# Side-chain swaps in a nanobody against a SnoaL-like protein

The surface this nanobody covers, on a SnoaL-like domain-containing protein from Actinomycetes, consists mainly of two helical stretches, with neighboring strand and loop residues. It mixes hydrophobic side chains with glycines, serines and a few charges.

Target sequence: MTQSNDTLFREFVEAFNTKDADRLAPYLHPDVVFHAYGDERVRGLDAVLDVWRGVFGTFAEIRFATVHQAVDGDVVIAEQVHGLGLPGRPVASVMNMAIYEIRDGRIAAWRDYTNPQYASTLVSG

Starting nanobody: ELQLVESGGGLVQAGGSLTVSCAASGRPLSEYNLAWSRQAPGKERELVAGILNFGITYYADTVKGRFTISRDNAKNTLYLQMNSLKPEDTAMYYCAARRKSSNPGEDEYEYWGQGTQVTVSG

Co-folded model of the target and the binder:
């Protein structure tokens, strides 16, 4: 694999924004662990894809827009704004920070640091 | 398998408050997206509040600002605090759950309680 971790993450974000969980699979390690702050860890590729299928089915809009990203070896740190909207409601802009650990050219850890009470206020309007 | 039992319903005067509870057993509520739904006689079922992925909460416009959904993971219990009650809030209130990892479609909650009646008089 000749791609940089910067490029890998940008491609992952493009795939994410298609809202098709199957498009994420090439970017995720088989042993991936997803962890949203304050929630349970989700372990393994199939389980992580199933969670995101659930999320994509729940929200009429979910979109990642990267503000800053930085690479420290096999770690990508990203500041993002998440567009997040329920059916029939305006899209809220929710601030986010996340850390991604890369192993074997794929995301093996995905830690999301969004404040859920703040996000709830913005989503509920 | 997840089991849900509501309690706390009753008769309350308009303008009053009431909390209904949903006790869960068999599985931790933390594994589920959760909701309160209600159905008045002759009306269709209506989702009134929910706790979604990442802990995001939502409320129907008809109850926003008056109702509060919450969960206590240690007691494995979901709550709905209802304030400023109106006669139109009279309904059977159901708690519902679906696994966070499933995408069953818009209206497919998998687990339902039997309901608790809330009657708001006058």
């Amino acid at each position: 694999m000749t791609q940089s971790n910067d490029t890998l993450f940008r491609e992952f974000v493009e795939a994410f924004n298609t809202k098709d969980a199957d498009r994420l699979a090439p970017y995720l390690h088989p042993d991936v662990v997803f962890h949203a702050y304050g929630d349970e860890r989700v372990r393994g590729l199939d389980a992580v894809l199933d969670v995101w299928r659930g999320v994509f089915g729940t929200f009429a809009e979910i979109r990642f827009a990267t503000v800053h990203q930085a690479v420290d070896g096999d770690v990508v740190i990203a500041e993002q704004v998440h567009g997040l909207g329920l059916p029939g409601r305006p899209v809220a802009s929710v601030m986010n920070m996340a850390i991604y650990e890369i192993r074997d050219g794929r995301i093996a850890a995905w830690r999301d640091y969004t404040n859920p009470q703040y996000a709830s206020t913005l989503v509920s309007g | 398998e997840l089991q849900l039992v509501e309690s706390g319903g009753g008769l309350v005067q308009a303008g009053g408050s009431l909390t209904v509870s949903c006790a869960a057993s068999g599985r931790p509520l933390s594994e589920y997206n959760l909701a309160w739904s209600r159905q008045a006689p002759g009306k269709e079922r209506e989702l009134v509040a929910g706790i979604l992925n990442f802990g995001i909460t939502y409320y129907a416009d008809t109850v926003k600002g008056r109702f509060t959904i919450s969960r206590d993971n240690a007691k494995n219990t979901l709550y709905l605090q209802m304030n400023s009650l109106k006669p139109e809030d009279t309904a059977m209130y159901y708690c519902a759950a679906r696994r966070k990892s499933s995408n069953p479609g818009e209206d497919e909650y998998e687990y339902w309680g039997q309901g608790t009646q809330v009657t708001v008089s006058g």

Numbering is sequential along each chain and follows no antibody scheme. All structures and binding changes here are computed, and none has been checked by experiment.

At the start, CDR2 supplies most of the contact. Binder Phe54 lies against target Phe34, Trp52 and Val55, while binder Leu52 meets target Thr58 and Leu86. From the framework, Asp61 forms a salt bridge with target Arg89. Each mutant is built on, and compared with, the best design so far, which I call the template.

## Asn103Tyr

Binder Asn103, in CDR3, only grazes target Gly57. The modeled complex suggests that Asn103Tyr greatly loosens binding versus the template. No reliable pose emerges, so the new contacts are unknown. Perhaps an aromatic ring is too bulky this close to the target helix.

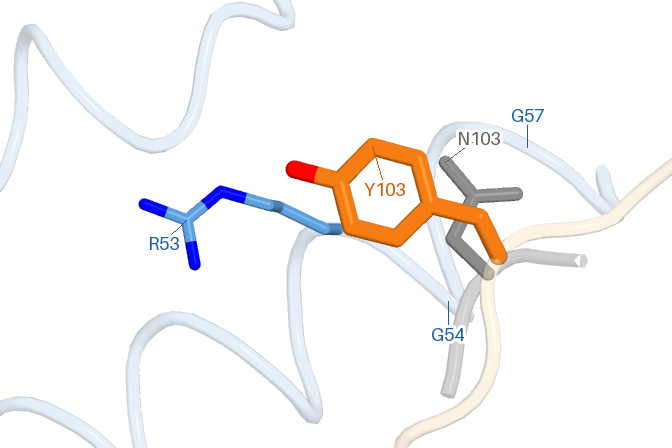
Asn103Tyr laid onto the template's pose near target Arg53, Gly54 and Gly57, with the old side chain gray, the new one orange and target residues blue. Each close-up shows one of several predicted models, with close polar atoms joined by dashes; the text goes by what most predictions agree on, which may be fewer bonds.

## Tyr58Val, Lys100Glu and Asn103Leu

CDR2 Tyr58 rests on target Leu86. In CDR3, Lys100 brushes target Asp39 and Val51, and Asn103 brushes target Gly57. Introduced together, these swaps are a large predicted setback, and the binder cannot be placed with confidence. Glutamate might repel Asp39, but no swap can be blamed individually.

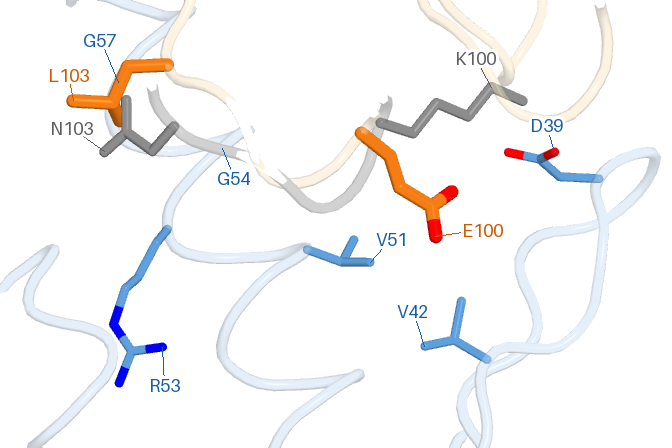
Lys100Glu and Asn103Leu laid onto the template's pose near target Asp39, Val51 and Gly57.

## Thr57Leu, Gly105Pro and Glu106Gly

The backbone of CDR2 Thr57 hydrogen-bonds to target Ser120 and Ser124, while CDR3 Gly105 and Glu106 make no lasting contact. Predicted target engagement improves, and this mutant becomes the template.

Leu57 keeps the backbone bonds and adds packing against Ser120. Binder Gly106 now skims target Gly57, although binder Leu52 loses contact with target Thr58. Either the added packing or a reshaped CDR3 could be responsible.

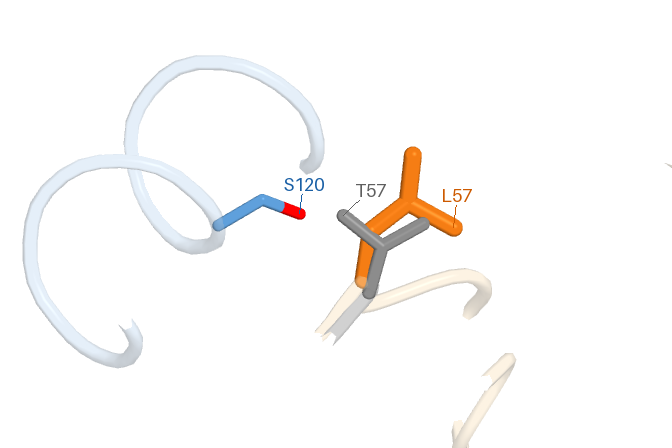
Thr57Leu beside target Ser120.

## Asn53Trp

CDR2 Asn53 sits against target Val55 and hydrogen-bonds to target Thr58. Going by the model, I expect tryptophan to weaken binding sharply. The ring reaches target Val51, Gly54 and Val55, but the hydrogen bond disappears and binder Leu52 comes off target Leu86. The extra bulk probably disturbs how CDR2 sits.

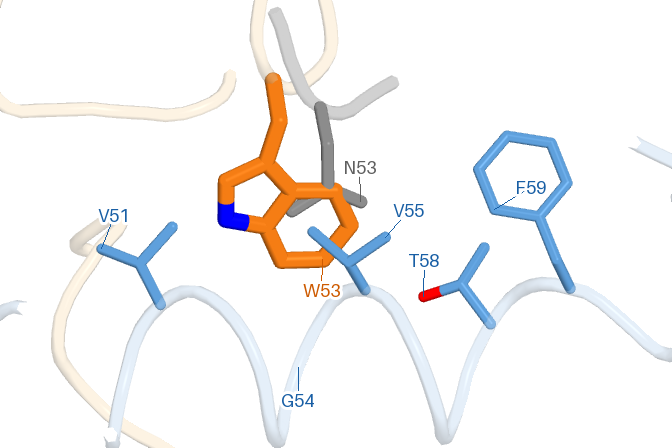
Asn53Trp among target Val51, Gly54, Val55 and Thr58.

## Ser102Thr

CDR3 Ser102 lightly contacts target Arg53 and Gly54. The predicted affinity with threonine roughly equals that of the template, so serine stays. Thr102 makes a backbone-to-backbone hydrogen bond with Gly54, which shows that a new bond need not bring a net gain.

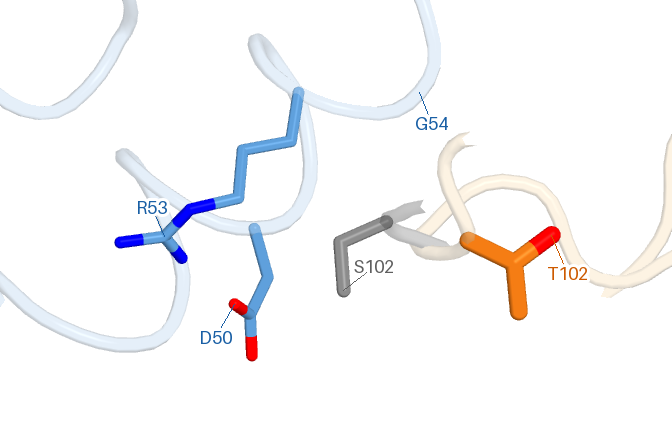
Ser102Thr near target Asp50, Arg53 and Gly54.

## Ser101Thr

CDR3 Ser101 lies against target Asp50. The bottom line on Ser101Thr is improved predicted binding, and the swap is carried forward. Threonine keeps the Asp50 contact and also reaches target Val51. Its extra methyl group plausibly covers some hydrophobic surface without giving up the hydroxyl.

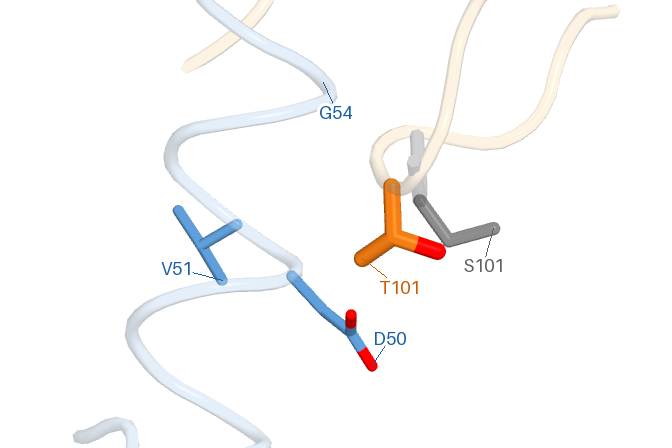
Ser101Thr with target Asp50, Val51 and Gly54.

## Tyr59Phe, Thr101Ile and Pro105Leu

The backbone of CDR2 Tyr59 hydrogen-bonds to target Ser124. In CDR3, Thr101 meets target Asp50 and Val51, and Pro105 grazes target Gly57. Modeling suggests that this combination binds far more loosely than the template. There is no dependable pose to inspect, so the lost hydroxyls and the loss of proline's rigidity are only possible causes.

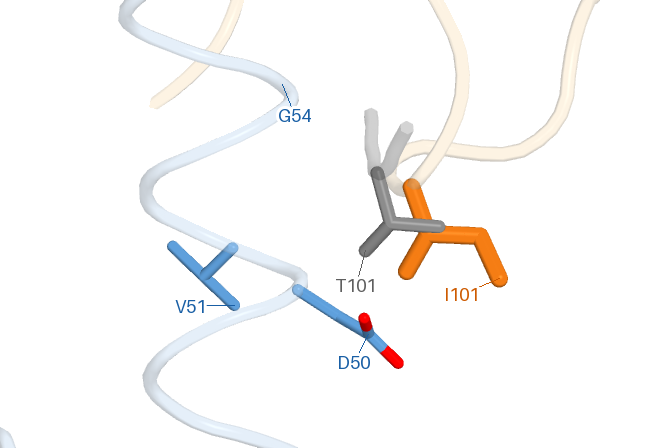
Thr101Ile with target Asp50, Val51 and Gly54.

## Gly55Gln, Arg98Thr and Ser102Leu

These binder residues make only light contact: CDR2 Gly55 with target Pro116 and Ser120, CDR3 Arg98 with target Gly57 and Thr58, and CDR3 Ser102 with target Asp50, Arg53 and Gly54. In this binder, the swaps are a predicted setback.

Gln55 bonds to the backbone of target Gly38, and binder Lys100 gains a salt bridge to target Asp39. However, Thr98 has no stable partner, and Leu102 only brushes Gly54. Hydrogen bonds from binder Asn33 to target Thr58 and from binder Tyr59 to target Ser124 also vanish, which may outweigh the gains.

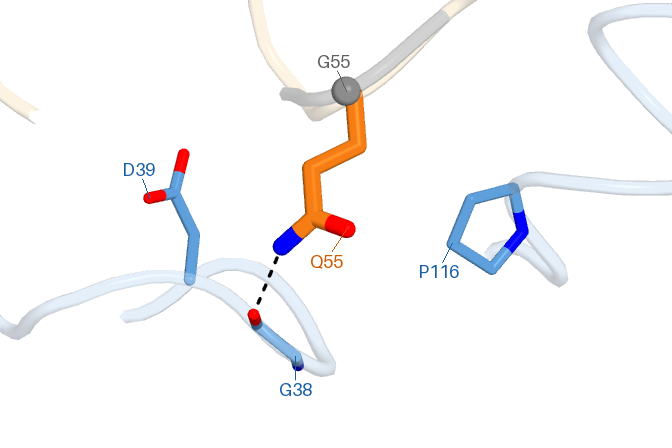
Gly55Gln near target Gly38, Asp39 and Pro116.

## Leu52Thr

CDR2 Leu52 leans on target Leu86. With threonine, computed target engagement falls far below the template's, and no trustworthy pose remains. A shorter, more polar side chain probably cannot replace the leucine-to-leucine packing.

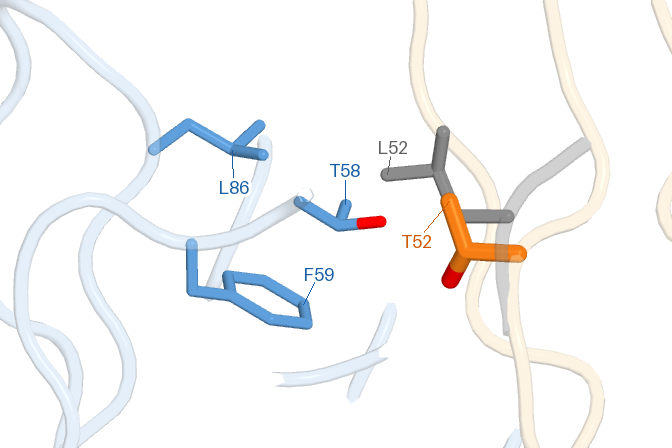
Leu52Thr beside target Thr58, Phe59 and Leu86.

## Arg98Phe

CDR3 Arg98 just reaches target Gly57 and Thr58. My reading of the prediction is that phenylalanine weakens binding greatly. Phe98 finds no persistent target contact. Losing such a light touch hardly explains so large a drop, so arginine may also support the loop's shape.

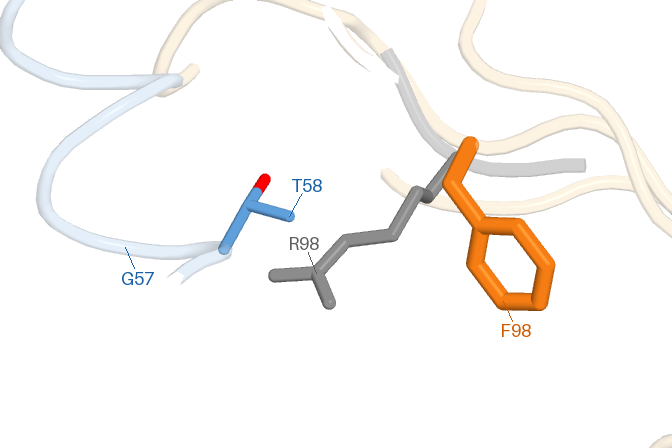
Arg98Phe near target Gly57 and Thr58.

## Pro104Lys

CDR3 Pro104 skims target Gly57. The modeled affinity conferred by lysine exceeds that of the template, so this swap is kept. Lys104 makes the same marginal contact, which leaves the gain unexplained.

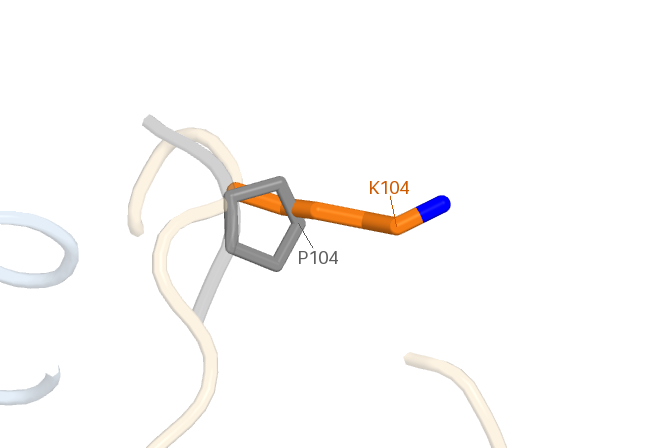
Pro104Lys, with no target residue close enough to be drawn.

## Leu57Phe, Ser102Thr and Gly106Thr

Binder Leu57 bonds through its backbone to target Ser120 and Ser124, and binder Ser102 brushes target Arg53, Gly54 and Gly57. Binder Gly106 shares a backbone-to-backbone hydrogen bond with target Gly57. The net result of these swaps is much poorer predicted binding.

Phe57 and Thr102 keep their predecessors' contacts. Thr106 exchanges the Gly57 bond for one to the backbone of target Thr58 and meets target Pro87, which binder Asp107 no longer touches. Binder Ile56 gains contact with target Ser120. Since Ser102Thr alone is neutral on an earlier template, I suspect the other swaps, particularly the loss of glycine's backbone freedom.

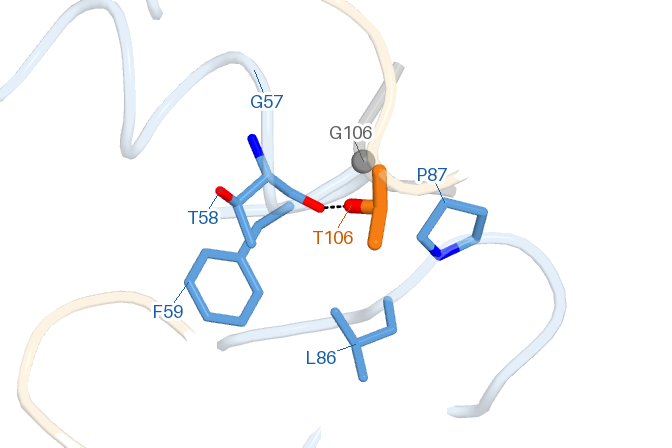
Gly106Thr among target Gly57, Thr58, Leu86 and Pro87.

## Asn53His

Binder Asn53 still contacts target Val55 and hydrogen-bonds to target Thr58. The modeled complex suggests that histidine loosens binding. His53 keeps both interactions, presses against target Gly54 and Thr58, and bonds to the Gly54 backbone. Elsewhere, binder Asn33 loses its bond to Thr58, and binder Asp107 leaves target Pro87. As with tryptophan, a larger residue seems to gain local contact at other residues' expense.

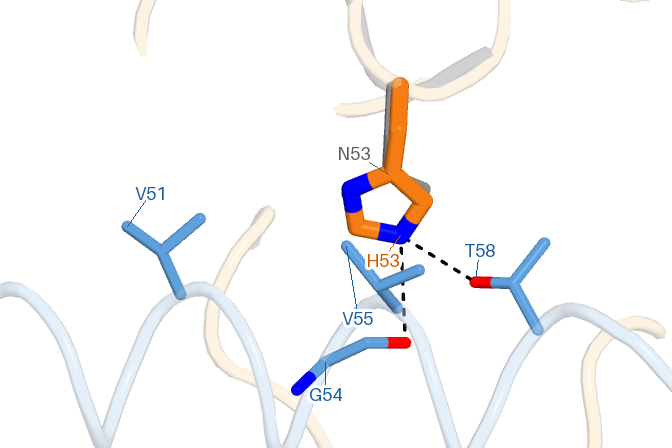
Asn53His among target Val51, Gly54, Val55 and Thr58.

## Ser102Gly

CDR3 Ser102 lightly touches target Arg53, Gly54 and Gly57. Introduced here, glycine is a setback for predicted binding. Its contacts, with target Asp50, Arg53 and Gly54, remain faint and explain little. Since threonine is tolerated, the cost may come from a floppier loop.

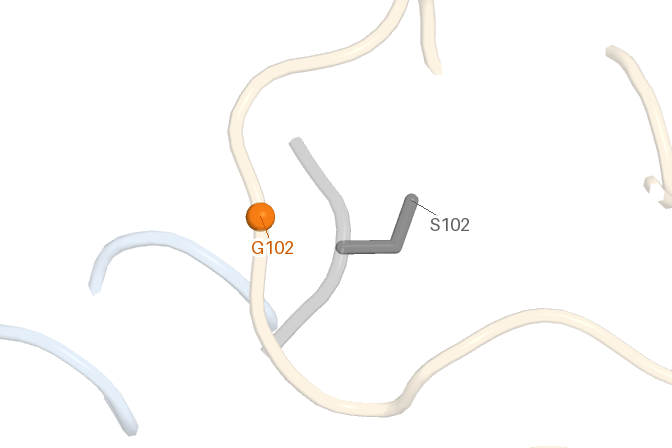
Ser102Gly, with no target residue near enough to be shown.

## Tyr58Asn, Asn103Pro and Asp107Asn

CDR2 Tyr58 rests against target Leu86 and Arg89. In CDR3, Asn103 grazes target Arg53 and Gly57, and Asp107 lies against target Pro87. Computed target engagement improves, and this mutant becomes the template.

Asn58 retains only Leu86, Pro103 keeps the same light contacts, and Asn107 has no lasting partner, so the contacts do not explain the gain. Proline might stiffen CDR3 without tyrosine's bulk, but its effect is not isolated.

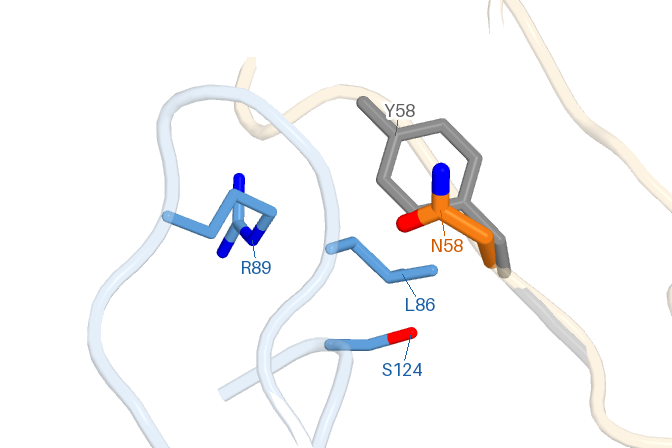
Tyr58Asn near target Leu86, Arg89 and Ser124.

## What this target wants from a binder

The best design carries Thr57Leu, Tyr58Asn, Ser101Thr, Asn103Pro, Pro104Lys, Gly105Pro, Glu106Gly and Asp107Asn. It is predicted to bind far better than the starting nanobody, with a confidently modeled interface.

Final sequence: ELQLVESGGGLVQAGGSLTVSCAASGRPLSEYNLAWSRQAPGKERELVAGILNFGILNYADTVKGRFTISRDNAKNTLYLQMNSLKPEDTAMYYCAARRKTSPKPGNEYEYWGQGTQVTVSG

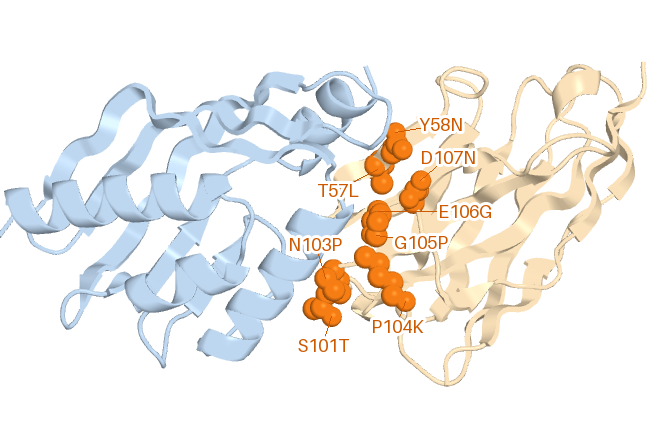
The whole final complex, with the target pale blue, the binder pale orange and side chains that differ from the start as orange spheres.

The predictions favor an interface centered on CDR2. Aromatic Phe54, never varied here, covers target Phe34, Ala36, Val51, Trp52 and Val55. Hydrophobic Leu52 meets target Thr58 and Leu86, and compact, polar Asn53 joins CDR1 Asn33 in hydrogen-bonding to Thr58. The backbone of binder Leu57 holds target Ser120 and Ser124, while binder Asp61 pairs with target Arg89.

In CDR3, they favor threonine at 101 beside target Asp50, serine or threonine at 102, arginine at 98 and lysine at 104. Glycine at 106 appears to suit the backbone bond to target Gly57, though it is never tested alone.

They argue against a short polar residue at binder position 52, aromatic rings at 53, 98 or 103, and glycine at 102. Above all, they discourage adding contacts at the cost of existing ones to target Thr58 and Leu86.